A phenylalanine sits in a loop of this target, directly after a proline, and any binder settling here has to decide what to lay against that pair. The target is GTP cyclohydrolase III from Archaea, an enzyme that acts on GTP. The binder is a 63-residue minibinder built from three helices.

Target: MQLTLVQLDNYGPWTVKPSPKPEPYIQSLQGRLFSDIEEEFSARGGLVFSTRFDNMLAVSNGISLEEHENIQEKIHEKYPVTFSMGVGVAEEPYEAQRVASDALRKAGGSRSPDRKGALVGKTLESADGNLVQIAHIDVNHSTSLTNNNPIYDTHHLIQRVHLALMSSLVPFGALVFYMGGDNFMAPSNGLNENNLSAVFEKIKRGLGAGLKAGVGIGVNAVESARLASQGLHDIRNGSSEKQIIFRYSDGKMKAEN

Starting design: GVDEIDREIRARLAKLAIDNPAIQALARAYAAMFGDDDDGDKDLTDEEIQESINLFYDYNFGS

The predicted pose of the binder on its target:
């Protein structure tokens, strides 16, 4: 699979020079920048996850280096900051982000004044027919939890579930991102249903949080996320009694041949 | 089973943690969340787990 690390150039120093930027300005800038980056990647079948607002991870299968360069140029025209990108390819998401991080680090650190709009790394070869696996994970009975607890206490519980998912799934190469509410998404190539189910049971026993998921397998991130959300919807509306539903692109069967 | 996946997670985290302080902290957080109450001598306290969760939240939403 292919991941792109998007990292703002010299951002920390920029926020305080020549004088500290007002917090509302910084928050608004980060929101607009994320929105524009997500729109550009999703128009090309990619999906962007925020990690720290000055760093983002995109599932970028099917996006060429030329397309990355075009995204970078378009957004740089609109903003007072630049960002650099590292593209990594590996079988599993954790290793792909590690390869992307290493490539970008060799181009200069995020605080280096000389790194400005770098684009480094290598894209996936299309001839290999590599697929994307994304899980859309949801907490059971989240409305009851919200109704019965103060809002911040519910938030604390959801963040404990996030940490449990991160620590339990990174051993299988999966990355877990908080999507708001009681929802998570996980690029998860190489994670099988049996291991995912066993992790959900472990979390239920340890934290009291029941989990469900749709898992999408498609040719790019947008397709895989859509398939994952369809699987999760079938669980939510009672069309299936399963805890986990895998959904495949029609091309999945042909690719296995 | 639950016991088999727990052993596999701990073994894989230990391998990933070699020369990686962030993964070492994550492995301790896992052990604290899913360990026996009596096994807490070397595990993160509830406060340490909460602090790890809070730091992660700040990194994702507060930088």

No binding was measured for anything below: the structures and the outcomes alike are computed predictions.

The pair is P171 and F172. In the starting model, binder residues I5, E8, I9 and R12, all on helix 1, lie against F172, while D6 on the same helix forms a salt bridge with the target's K202. Helix 2 adds L26, A29, Y30, M33 and F34, which cover target residues such as L163, A164 and V170. Each round below swaps one or two binder residues in the incumbent, the best design so far.

## Round 1: E8→I and L13→S

What do E8→I and L13→S together do to the interaction with the target? They are predicted to loosen it, so the incumbent stays. Both residues are on the binder's helix 1, E8 against the target's F172 and L13 against P171. The model of the variant is too uncertain to show what replaces those contacts. Serine is smaller and more polar than leucine, which probably suits P171 less well, but the two swaps came together and the blame can't be divided.

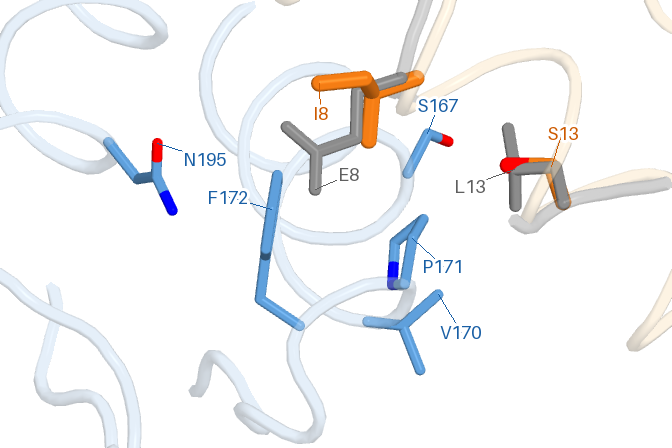
E8→I and L13→S near target residues S167, V170, P171, F172 and N195, with the old side chains in gray, the new ones in orange and the target in blue. Each close-up shows one of several predicted models, with close polar atoms joined by dashes; the discussion ignores those that don't recur across predictions.

## Round 2: Y30→Q and F56→L

Is the variant with Y30→Q and F56→L worse at binding the target than the incumbent? Yes, it is predicted to be worse, and neither swap is kept. Y30, on helix 2, lies against the target's S167 and S168; F56, on helix 3, has no lasting contact. The new placement can't be trusted in detail. Losing the tyrosine's aromatic ring is a plausible cause, though the pairing leaves that unproven.

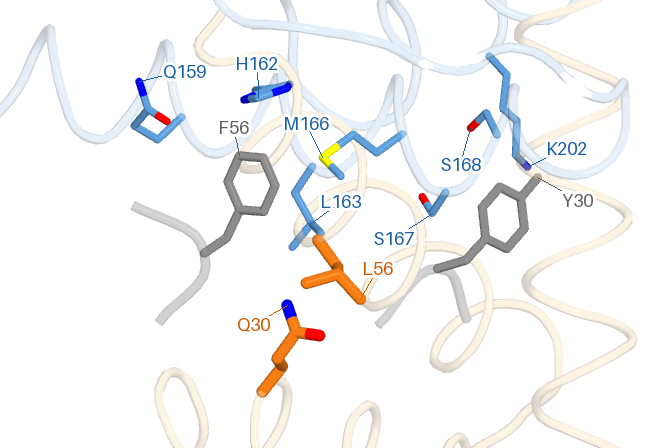
Y30→Q and F56→L, laid onto the earlier pose, near target residues L163, M166, S167 and S168.

## Round 3: A29→K and F34→K

Is it true that A29→K with F34→K would leave binding to the target unaffected? No, binding is predicted to drop, and the incumbent stands. On helix 2, A29 touches the target's L163, and F34 covers A164, K202, I203 and G206. With two lysines there, the prediction no longer commits to one arrangement. A lysine at 34 would bring positive charge toward the target's K202, a likely source of repulsion, but A29→K may contribute too.

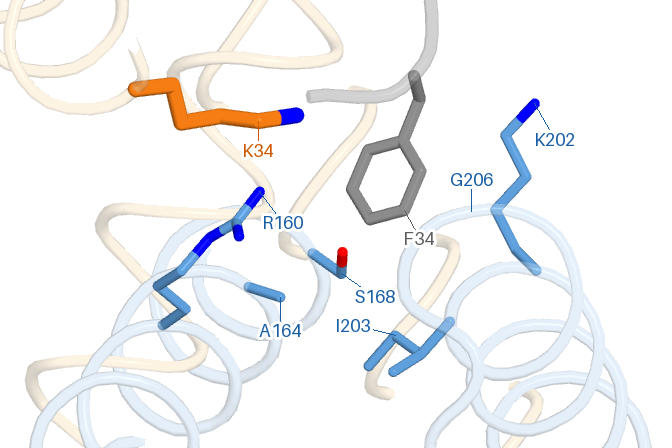
F34→K, laid onto the earlier pose, near target residues R160, A164, S168, K202, I203 and G206.

## Round 4: L26→Q

So if I introduce L26→Q, does binding go down? Yes, it is predicted to drop, and L26 stays. This helix 2 leucine rests on the target's S167 and V170. Where the glutamine would end up is unclear from the model. With only one swap made, the inference is simpler: a polar side chain probably makes a poorer partner for V170 than a greasy one.

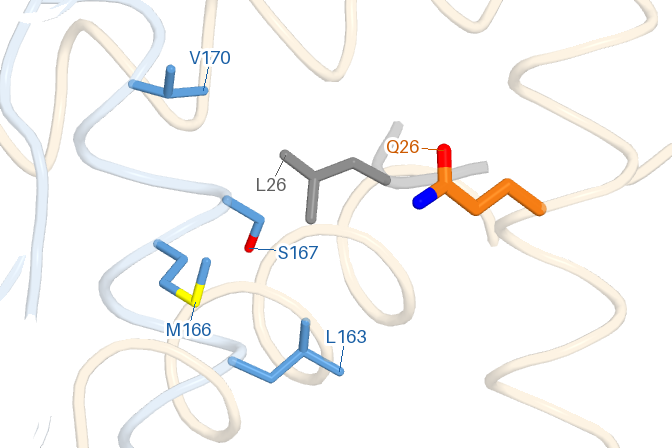
L26→Q, laid onto the earlier pose, near target residues L163, M166, S167 and V170.

## Round 5: I53→M and F56→A

I only have budget for variants that improve binding. Does I53→M with F56→A qualify? It does: binding is predicted to go up, and both swaps carry forward. Yet neither helix 3 position holds a steady target contact before or after. What changes is the pose, as the binder shifts on the target. The contacts don't say why that helps, or which swap matters.

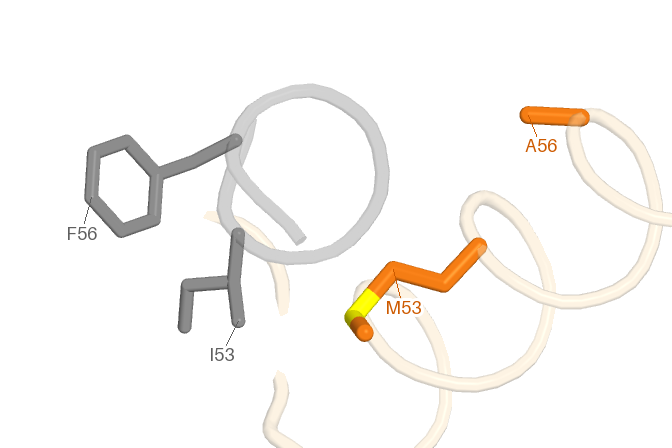
I53→M and F56→A on the binder, with the old binder laid onto the new pose and no target residue close enough to be drawn.

## Round 6: R12→Q

Assuming the R12→Q variant were built, would it beat the incumbent at binding the target? Most likely, yes, by prediction, and Q12 is carried forward. On helix 1, R12's side chain hydrogen-bonds to the backbone of the target's P171 and also lies against F172. Q12 keeps only the contact with P171. But the pose shifts, and gains appear elsewhere: N20 hydrogen-bonds to Y94, D46 to H156, and I23 reaches V170. Those gains may outweigh the local loss.

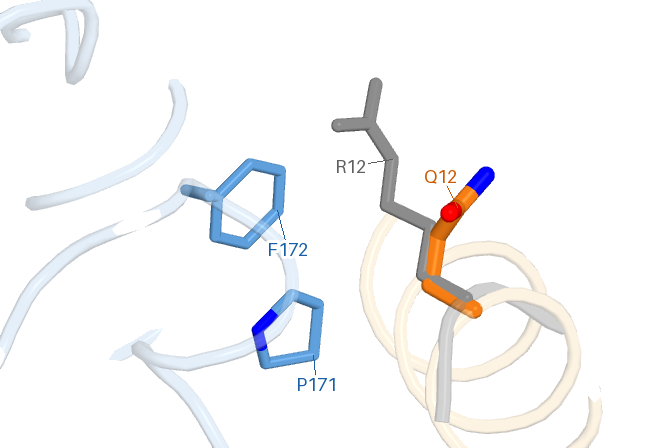
R12→Q near target residues P171 and F172.

## Round 7: Y59→F and N60→G

What do Y59→F and N60→G do to the interaction with the target? They are predicted to loosen it severely, so both are dropped. These helix 3 residues touch the target only lightly, Y59 at R105 and N60 at Y94, Q97 and S101, and the new ones have no steady contact. Farther off, N20 loses its hydrogen bond to Y94, and I23 loses Y94 and V170. Glycine tends to make a helix more flexible, which may disturb the fit, but the swaps aren't separated.

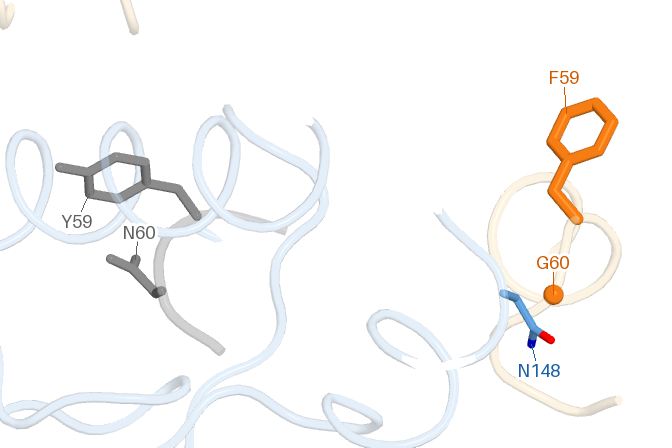
Y59→F and N60→G, with the old binder laid onto the new pose, near target residue N148.

## Round 8: E8→V

Is the E8→V variant worse at binding the target than the incumbent? Yes, it is predicted to be worse, and E8 remains. The local contact survives, since valine still rests on the target's F172. The pose moves, however: L16 gains V170, while N20 loses its hydrogen bond to Y94 and I23 lets go of Y94 and V170. The cost probably lies in those distant losses rather than at F172.

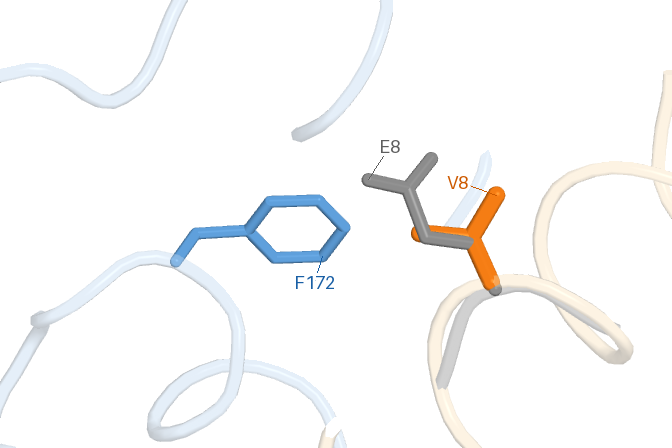
E8→V near target residue F172.

## Round 9: S52→T

Is it true that S52→T would leave binding to the target unaffected? No, binding is predicted to rise, and T52 joins the incumbent. On helix 3, both serine and threonine sit against the target's L163; the only listed change is that Y30 loses S168. Threonine's extra methyl group may fill the space beside L163 a little better, though the contacts alone don't explain the gain.

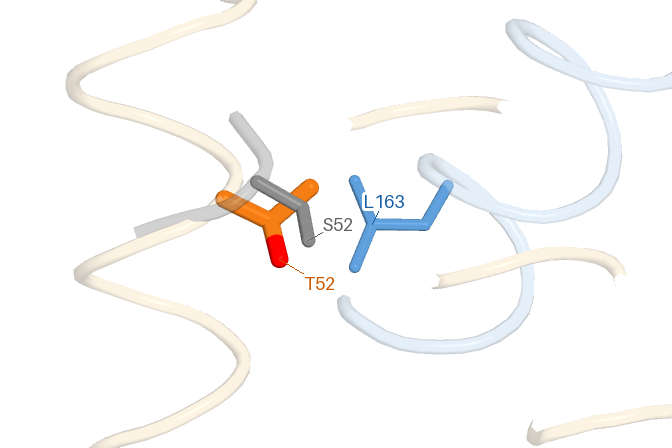
S52→T near target residue L163.

## Round 10: D6→R

So if I introduce D6→R, does binding go down? Yes, it is predicted to drop a long way, and D6 stays. On helix 1, D6 forms a salt bridge with the target's K202. Arginine reverses the charge, so attraction probably becomes repulsion. The variant's model is too unsure to show where the arginine goes.

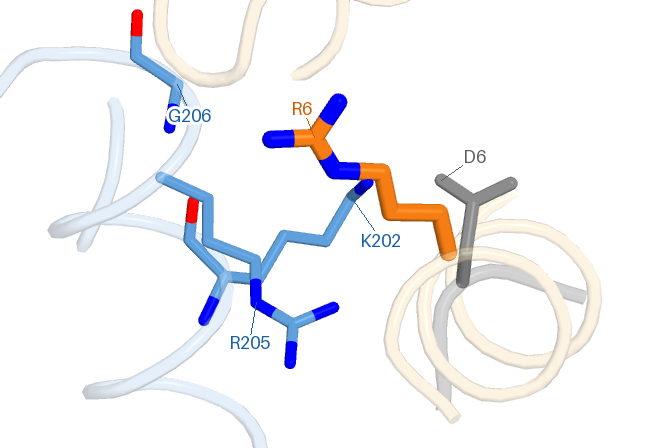
D6→R, laid onto the earlier pose, near target residues K202, R205 and G206.

## Round 11: A56→F

I only have budget for variants that improve binding. Does A56→F qualify? It does: binding is predicted to go up, and F56, the residue the starting design had here, returns to the incumbent. A56 merely grazes the target's M166, while F56 covers Y94, M166 and L175. N54 also gains a hydrogen bond to R52, though L26, M33 and Y59 each give up a contact. In this shifted pose, the larger aromatic side chain probably pays by reaching more of the surface.

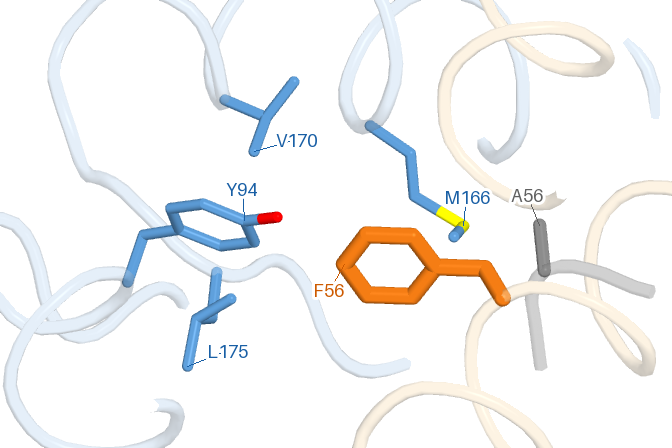
A56→F near target residues Y94, M166, V170 and L175.

## Round 12: I9→K

Assuming the I9→K variant were built, would it beat the incumbent at binding the target? Probably not; it is predicted to fall far short, and I9 stays. This helix 1 isoleucine lies against the target's S168, P171 and F172. No dependable placement emerges for the lysine. A charged side chain is likely a poor match for a spot that a greasy one fills beside P171 and F172.

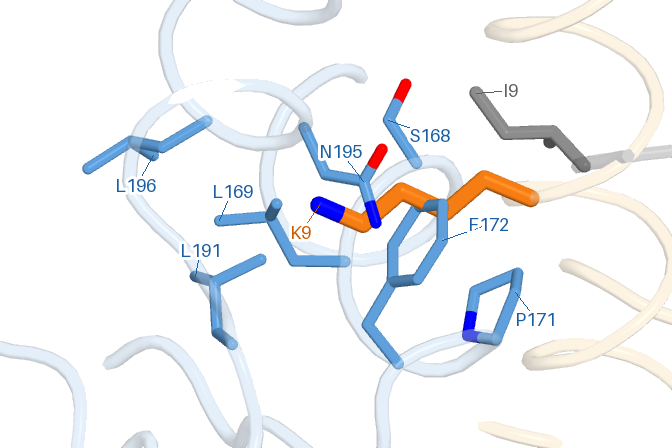
I9→K, laid onto the earlier pose, near target residues S168, P171, F172 and N195.

## Round 13: L13→K

What does L13→K do to the interaction with the target? It is predicted to loosen it greatly, and the swap is rejected. L13, one helical turn after I9, rests on the target's P171. The variant yields no pose worth reading closely. Lysine's charge is probably unwelcome where leucine meets the proline.

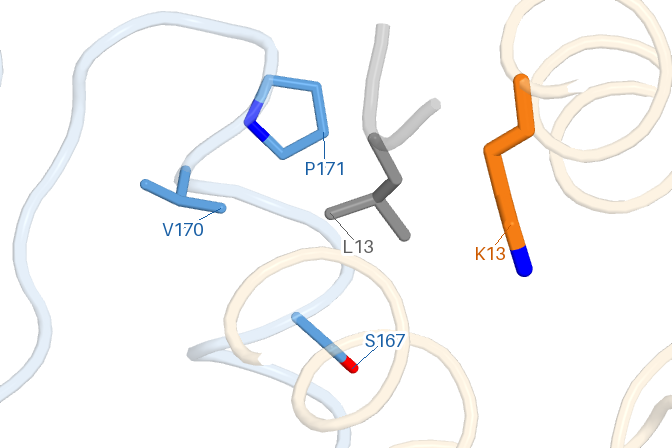
L13→K, laid onto the earlier pose, near target residues S167, V170 and P171.

## Round 14: L16→I

Is the L16→I variant worse at binding the target than the incumbent? Yes, it is predicted to be much worse, so L16 stays. Near the end of helix 1, L16 only grazes the target's Y94, V170 and P171. The isoleucine variant gives no trustworthy pose. Both residues are greasy and equal in size, so such light contacts don't explain so large a drop.

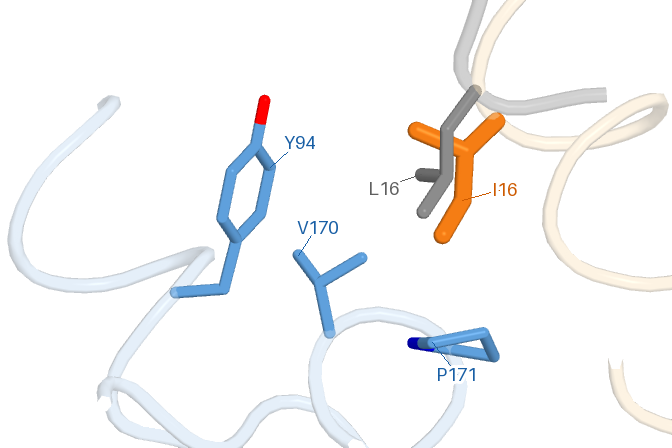
L16→I near target residues Y94, V170 and P171.

## Round 15: D46→E

Is it true that D46→E would leave binding to the target unaffected? Yes, essentially unaffected, by prediction, and the incumbent keeps D46. On helix 3, D46 hydrogen-bonds to the target's H156. E46 still touches H156 but hydrogen-bonds to Y152 instead, while the backbone of L44 picks up a bond to H156 and M53 loses L163. The same negative charge on a longer side chain seems to trade one set of contacts for another.

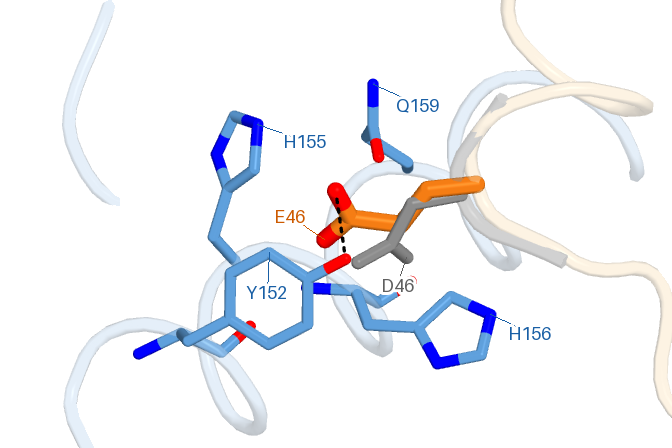
D46→E near target residues Y152, H155, H156 and Q159.

## Round 16: Y57→L and S63→A

So if I introduce Y57→L and S63→A, does binding go down? Yes, it is predicted to drop sharply, and neither swap is kept. On helix 3, Y57 lies against the target's T51 and M166 and hydrogen-bonds to H162. S63, at the chain's end, touches G109, and its side chain hydrogen-bonds to the backbone of S110. The variant's pose is unreliable, but leucine and alanine side chains can't hydrogen-bond, so both links are probably lost. Their shares can't be told apart.

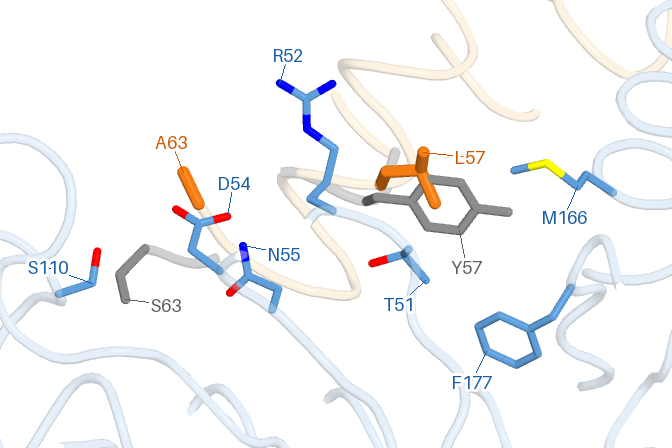
Y57→L and S63→A, laid onto the earlier pose, near target residues T51, R52, S110 and M166.

## Round 17: N60→F

I only have budget for variants that improve binding. Does N60→F qualify? It doesn't: binding is predicted to go down heavily, and N60 stays. On helix 3, N60 touches the target's Q97, and its backbone hydrogen-bonds to S101. The phenylalanine's position can't be read with confidence. Its much larger side chain probably crowds a place where the helix runs close to the target.

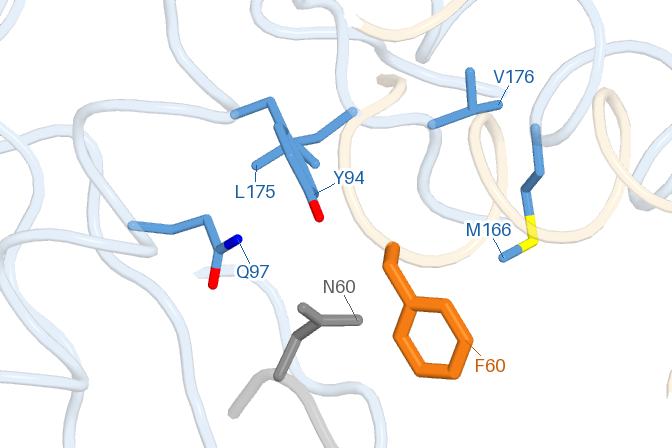
N60→F, laid onto the earlier pose, near target residues Y94, Q97, M166, L175 and V176.

## What this target wants from a binder

The overall best is the incumbent from the A56→F round. It is predicted to bind far better than the starting design, from which it differs at three positions: Q12, T52 and M53.

Final design: GVDEIDREIRAQLAKLAIDNPAIQALARAYAAMFGDDDDGDKDLTDEEIQETMNLFYDYNFGS

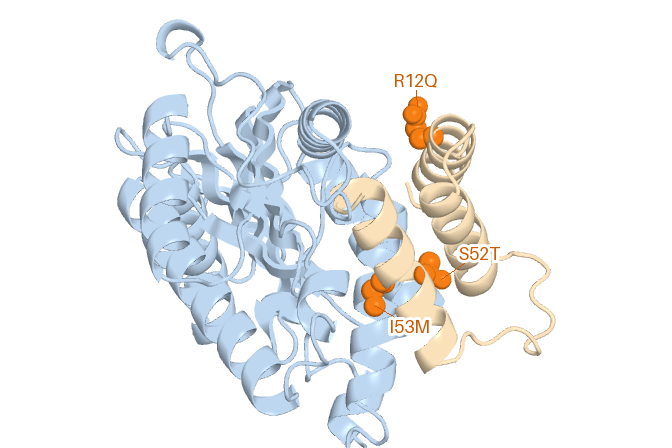
The whole final complex, with the target in pale blue, the binder in pale orange and the side chains that differ from the start as orange spheres.

Along helix 1, the predictions favor greasy side chains facing P171 and F172: I9 and L13 both fare badly as lysine. L16 should stay leucine, for reasons the contacts leave open. D6 should stay negative to pair with K202. E8 is favored over valine, even though valine keeps the F172 contact, and Q12 over arginine.

On helix 2, a greasy L26 is favored over glutamine. Y30, A29 and F34 look worth keeping, but they were changed only in pairs, so their separate value is unsettled.

Helix 3 wants threonine at 52 beside L163 and, in the final pose, phenylalanine at 56 against Y94, M166 and L175. That preference may depend on the pose, since F56→A was part of an earlier gain; M53 arrived in that same pair, so its own worth is unknown. Position 46 accepts either acid near H156. N60 should not become phenylalanine, and glycine there did badly alongside Y59→F. Y57 and S63 are best left alone together, as their hydrogen bonds to H162 and S110 were tested only jointly.

In the final model, F61 also covers L5, T51, L57, Q97 and F177, and D58 forms a salt bridge with R52; neither was tested. Above all, the predictions advise against placing positive charge near K202 or against the P171 and F172 pair.